The target is the 3-deoxy-D-manno-octulosonate 8-phosphate phosphatase KdsC from Gemmatimonadota.

Target sequence: MEIPRATAERIRLVVLDVDGVMTDGGVYIGATGNGEAIEFKRFDVQDGLGVKMLKQAGIQVAIVSGRVSEATELRAAELGVADVFQDDGARKVMILGLLLAARKVTWSEVALLGDDLADLPALRRVGLPATVANGTAEVRNVAAWRSSTPGGRGAVREFAEALLKARGEWDELVEEYCRERGG

Starting minibinder sequence: SKMRYLTIQNGIPLRMDIDFELVDKNRVVLKAYTEKGNVYEYAIDAGADVDSLSKALLKFVEEVEKKESQ

In silico complex, binder last:
């Protein structure tokens, strides 16, 4: 699925849901030796390069999650994502309203990659509503783009490529990446 | 209701846990616990609509960031 060039060129901020988008939705829950809850998530390595390429193109990236998780904080730090909002109430429109004001972007300049009902109110507001192969029927009905790969299996990378290709920037970013590494 | 916000403003990272409560149609109470161990609590005029709440949250976060940088 291709993103219209005019839409892609407007995007200044990409917002990522975590569970079901950056992951497959699975959460490994356990406890440490002193009884503290601990949570593990599996992230796809190819998504990391997708985020890097978005940032290289000058597109801001934020993470907004309906689950408070240290695993998400660690991944965000690894990816150099400056804004991470975690809210157990999943009030994503309120959170995005703050982010938009703080980052000086409009709703038409935001892409949101989401998968479930918690994303639906925000997906109805953003300029580029996007989903993943595992997106629910309601989300798919409002999305302008859908990955062929599931969340946690390269869906974020697929979106980053589609966006940057629609902007006409992907090939040059690939060349720059290779040049920086001697190839 | 619990929220966690990590951000970088002017090159300065900030991590805070935020409690959010709408007290009536015109006011929200926000309480933040920062990584430094500081606690901030503000009551801010806000309508119950999402755009008003977003502005109140932004005002609160900016004030916490300002105090944490002092």

All structures and binding outcomes below are computed predictions, and none has been measured in an experiment.

## Mutant 1: R15Y

The starting design is the initial reference. Its R15, on the second strand, forms a salt bridge with target E73. With R15Y, the design is far inferior by the score.

The tyrosine has no steady contact with the target, and binder L6 also loses its packing against E73. A neutral ring cannot replace the charge pairing of arginine with glutamate, which probably explains the loss.

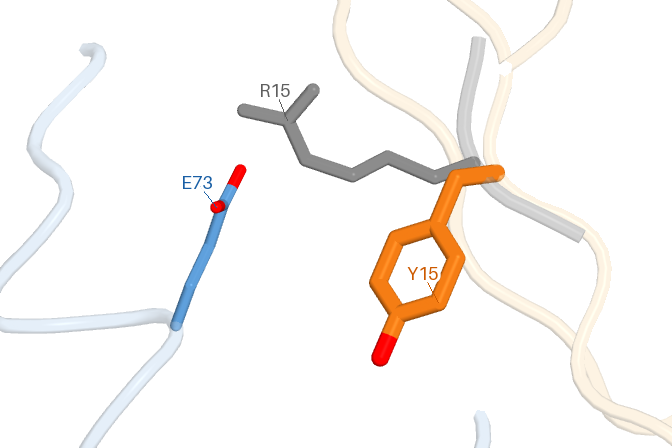
R15Y beside target E73, with the old side chain in gray, the new one in orange and target residues in blue. Each close-up shows one of several predicted models, with close polar atoms joined by dashes; the description keeps to bonds found in a majority of the models.

## Mutant 2: M3F+L6F+T7A

All three changes lie on the binder's first strand. M3 rests against target D87, L6 packs on target E73 and V84 and makes a backbone hydrogen bond with V84, and T7 hydrogen-bonds to target D83. The combination is expected to hurt binding greatly.

F3 still meets D87 and F6 keeps the V84 contacts, but F6 no longer packs on E73, and A7 only grazes target A82 and D83. Binder K2 also loses its hydrogen bonds to target D88. The two rings may unsettle the strand while alanine removes a polar anchor, though their effects cannot be separated.

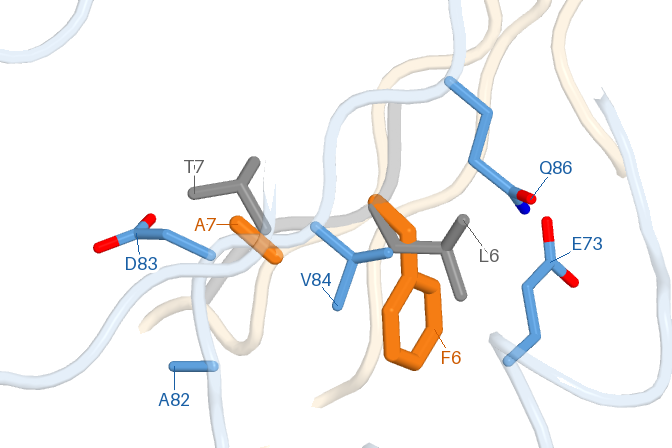
L6F and T7A with target E73, A82, D83, V84 and Q86.

## Mutant 3: L57A

L57, on the binder's helix, lies against target L98. By the score, L57A falls far below the reference.

Alanine scarcely reaches L98. The first strand suffers too, as binder S1, T7 and I8 lose their contacts with target R91, D83 and A82, respectively. The leucine therefore seems to fill a hydrophobic space that helps seat the whole binder.

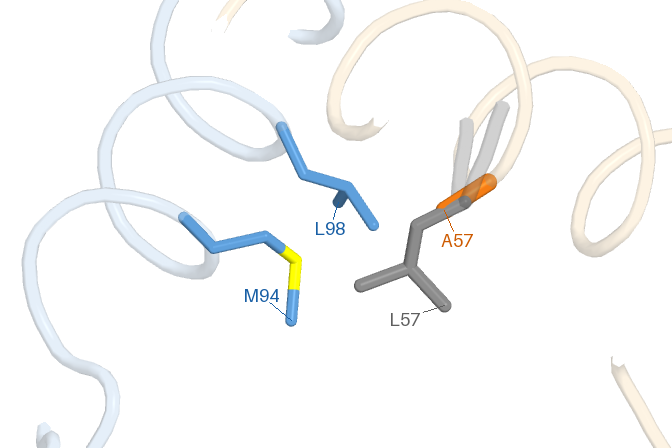
L57A with target M94 and L98.

## Mutant 4: S1L+M3F+R15M

In the reference, binder S1 hydrogen-bonds to target R91, M3 contacts target D87, and R15 pairs with target E73. Replacing all three is expected to hurt severely.

The mutant has no reliably predicted binding position, so its contacts cannot be read. It lacks both the serine hydroxyl and the positive charge at position 15. The result agrees with that of R15Y, but any of the three changes could contribute.

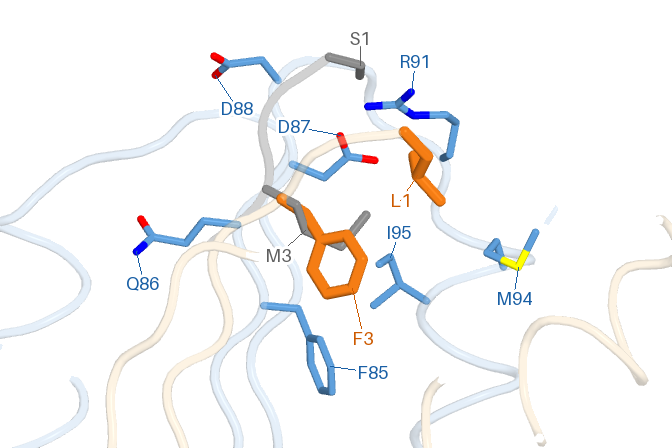
M3F and S1L near target F85, D87, D88, R91 and I95.

## Mutant 5: S1A

This change concerns only the binder's first residue, the serine that hydrogen-bonds to target R91. The mutant is inferior to the reference by the score.

A1 makes only glancing contact with target D88 and R91. Because alanine is serine without its hydroxyl, the lost hydrogen bond is the likely cause. Even a terminal residue can help hold a strand in place.

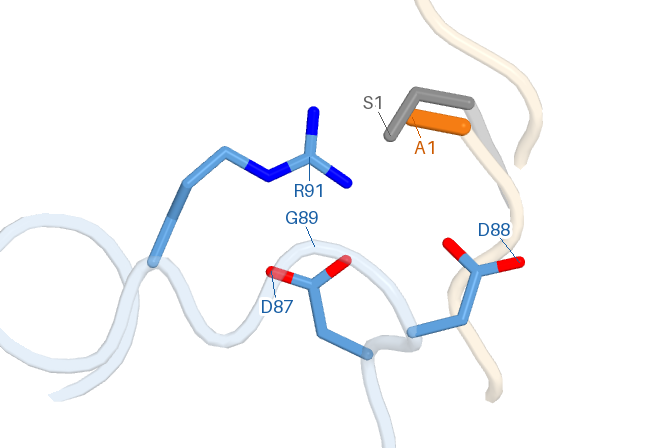
S1A with target D87, D88, G89 and R91.

## Mutant 6: R15F+L57H+L58V

Binder R15 supplies a salt bridge to target E73, while the helix residues L57 and L58 both pack against target L98. The score rates this mutant far inferior.

Its placement on the target is too uncertain to assign contacts. Phenylalanine removes the charge, histidine brings polarity to a hydrophobic contact, and valine is shorter than leucine and less suited to a helix. Positions 15 and 57 are each sensitive when changed alone, so little can be inferred about L58V.

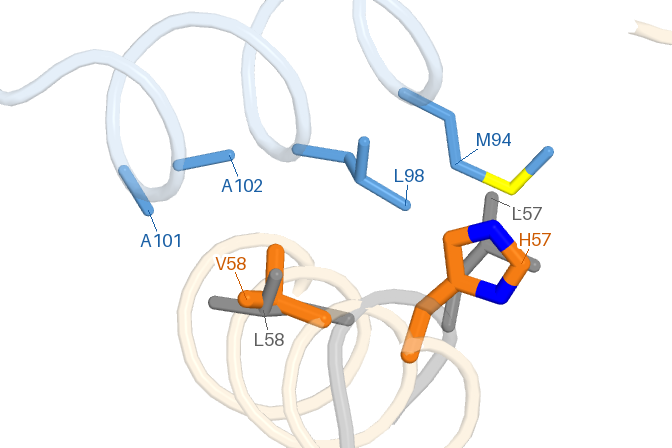
L57H and L58V, laid onto the reference pose, with target M94, L98, A101 and A102.

## Mutant 7: Y5H+L6I+L58K

Binder Y5 hydrogen-bonds to target D83 and packs on target F85. Next to it, L6 contacts target E73 and V84, and on the helix L58 touches target L98. Together, the changes are expected to hurt by a wide margin.

No dependable complex is predicted. Histidine may be too short to reproduce the tyrosine's contacts, and lysine places a charge beside a hydrophobic surface. Neither these changes nor the altered branching of L6I is tested alone.

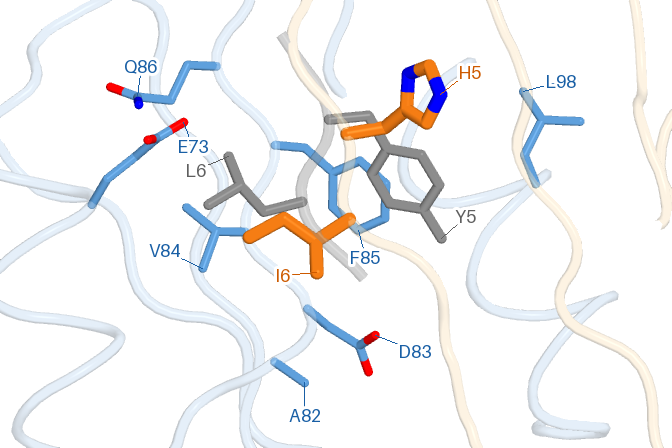
L6I and Y5H among target E73, D83, V84, F85 and L98.

## Mutant 8: Y5F+I8P+L58E

The binder residues replaced are Y5, which contacts target D83 and F85, I8, which packs on target A82, and L58, which packs on target L98. The resulting design is greatly inferior by the score.

Again the binding position is uncertain. Phenylalanine lacks the hydroxyl for bonding to D83, proline constrains the backbone and removes its amide hydrogen, and glutamate is a poor partner for leucine. Each is a plausible cost.

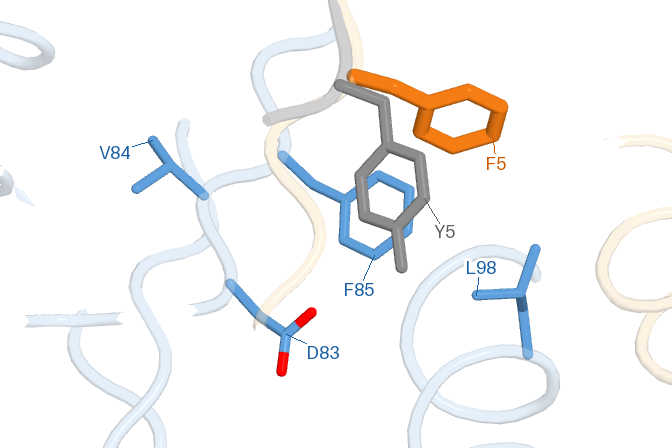
Y5F, laid onto the reference pose, with target D83, V84, F85 and L98.

## Mutant 9: R4I

On the binder's first strand, R4 forms a salt bridge with target E73, packs on target V68 and makes a backbone hydrogen bond with target Q86. R4I leaves the score about level, and the reference is retained.

Isoleucine gives up the salt bridge but keeps the other two contacts, and its branched side chain suits a strand. The two arginines that reach E73 thus appear unequal: R4 can be spared, perhaps because R15 remains to pair with the glutamate.

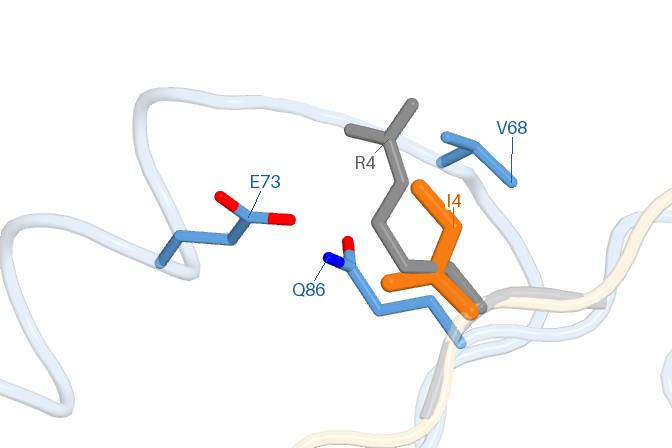
R4I with target V68, E73 and Q86.

## Mutant 10: K2S

Binder K2 makes two hydrogen bonds with target D88, both involving backbone atoms. A serine here is expected to hurt.

S2 still hydrogen-bonds to D88, but the backbone-to-backbone bond is gone, and a new contact between binder Y5 and target L98 does not compensate. The likely cost is looser pairing at this end of the strand. Lysine's general attraction to the acidic D87 and D88 of the target may also matter.

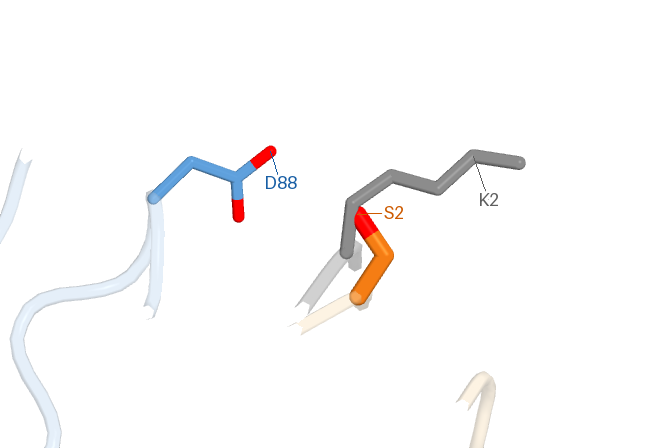
K2S beside target D88.

## Mutant 11: M3L+L6N+L58Y

Binder M3 touches target D87, L6 contacts target E73 and V84, and L58 packs on target L98. This mutant is superior by the score and becomes the reference, carrying all three changes forward.

L3 packs on target F85 and I95 as well as D87, and Y58 extends across target L98, A101 and A102. N6 loses the E73 packing but keeps its contacts with V84, including the backbone bond. Elsewhere, binder Y5 reaches target L98, and binder I8 and Q9 gain hydrogen bonds to target R103. Broader hydrophobic coverage at positions 3 and 58 is a reasonable explanation, although no single change can be credited.

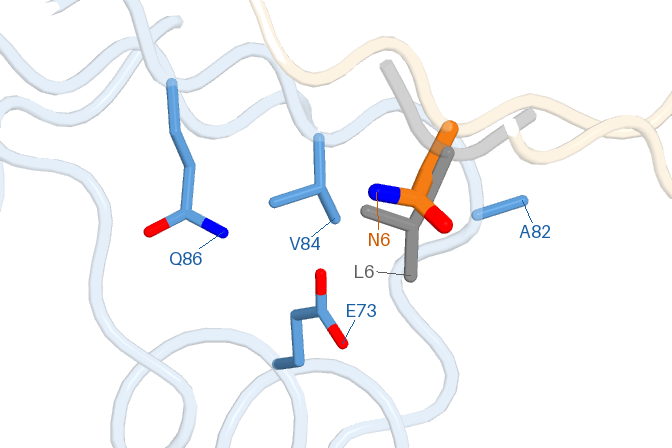
L6N with target E73, A82, V84 and Q86.

## Mutant 12: E65L

E65 sits toward the end of the binder's helix and has no steady contact with the target. E65L is expected to help, and the mutant takes over as the reference.

The leucine makes no steady target contact either. Binder Y5 now packs on and hydrogen-bonds to target D83, while the packing of binder R4, Y5 and N6 on target V68, L98 and V84, respectively, is lost. These shifts do not clearly explain the gain. An indirect effect on the binder's own packing is possible.

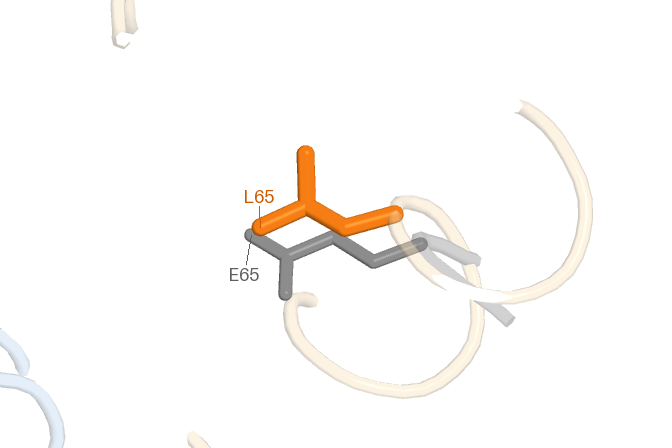
E65L, with no target residue close enough to be drawn.

## Mutant 13: S54A

From the binder's helix, S54 hydrogen-bonds to the backbone of target M94 and lies against target G97. S54A is expected neither to help nor to hurt appreciably, and it is not kept.

Alanine packs on both M94 and G97. Small size probably matters more here than the hydroxyl, since glycine lets the two helices approach closely.

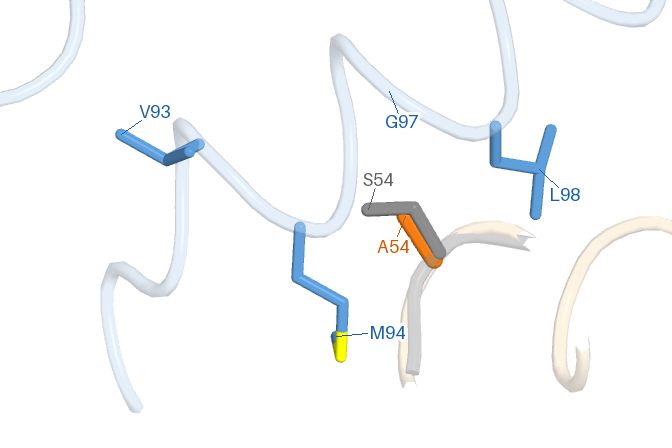
S54A with target V93, M94, G97 and L98.

## Mutant 14: L53S+S54A+K59E

Of these binder helix residues, L53 packs on target M94, S54 contacts target M94 and G97, and K59 has no steady target partner. The score puts the mutant about even with the reference, which stays in place.

S53 still touches M94, A54 packs as it does in the single mutant, and E59 remains free of steady target contacts. Position 53 seems less dependent on a large side chain than position 57, perhaps because binder F20, V50 and L57 also cover M94. Offsetting effects among the changes cannot be excluded.

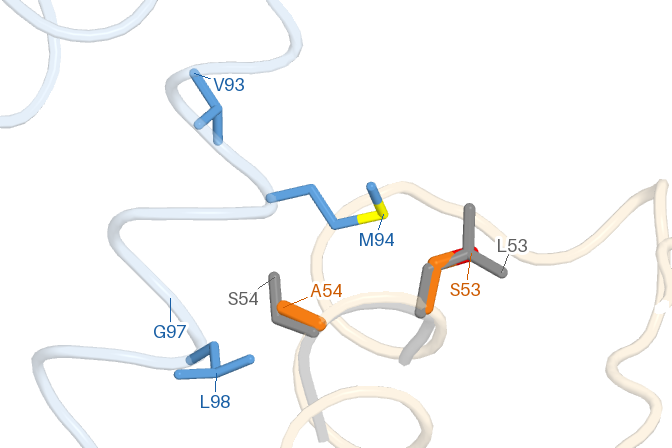
S54A and L53S with target V93, M94, G97 and L98.

## Mutant 15: L3Y

Binder L3 packs against target F85, D87 and I95. Tyrosine in its place is expected to hurt substantially, so the reference is unchanged.

Y3 keeps D87 and I95 but loses F85. The site probably accommodates an aliphatic side chain better than a bulky, rigid ring. The two mutants containing M3F fit this reading, although both carry other changes.

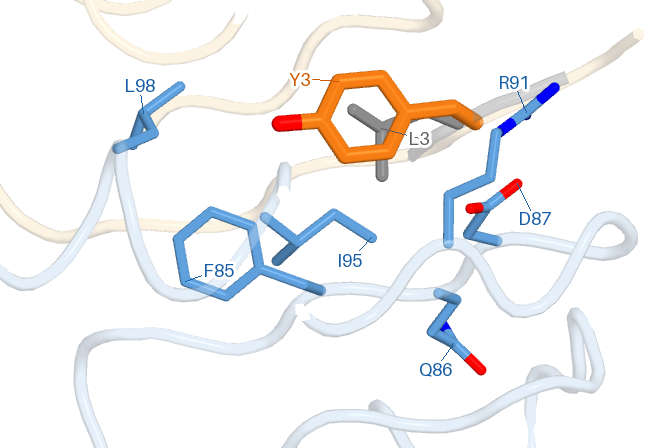
L3Y near target F85, D87, R91, I95 and L98.

## Final design and target preferences

The best design is mutant 12, which differs from the start by M3L+L6N+L58Y+E65L. It is far superior to the starting design by the score, and its interface is predicted with confidence.

Final sequence: SKLRYNTIQNGIPLRMDIDFELVDKNRVVLKAYTEKGNVYEYAIDAGADVDSLSKALYKFVEEVLKKESQ

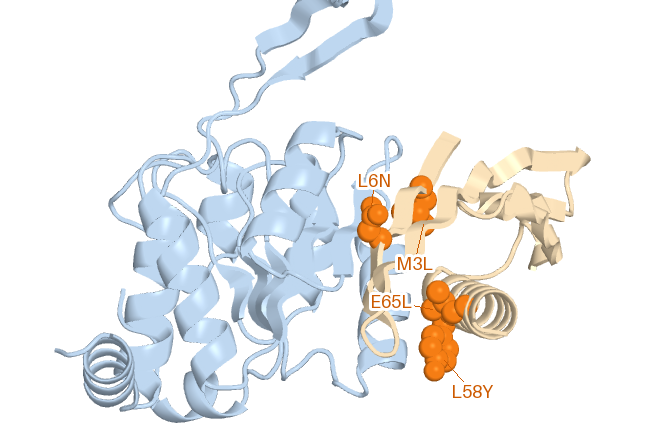
The final complex, with the target in pale blue, the binder in pale orange and the side chains that differ from the start as orange spheres.

The predictions favor a binder that pairs a strand with the target and lays a helix alongside it. Binder positions 2, 4 and 6 make backbone hydrogen bonds with target D88, Q86 and V84. Position 4 accepts arginine or isoleucine and the best design has asparagine at 6, whereas lysine is preferred to serine at 2. Position 3 favors an aliphatic residue such as leucine against target F85 and I95. The polar anchors best supported by single changes are binder S1, facing target R91, and binder R15, facing target E73. Binder Y5 and T7 bond to target D83 but are changed only in combinations, and the salt bridge from binder D51 to target R125 is untested.

On the helix, the predictions favor hydrophobic cover for target M94 and L98, with leucine at binder position 57. The best design adds a tyrosine at 58 that reaches target A101 and A102, and a leucine at 65 that makes no steady target contact. Serine and alanine serve about equally at 54, opposite target G97. The changes to avoid are those that remove the charge at 15 or the hydroxyl at 1, shrink L57 or put an aromatic ring at 3. Charged residues at 58 also look unfavorable, although that evidence comes only from combined changes.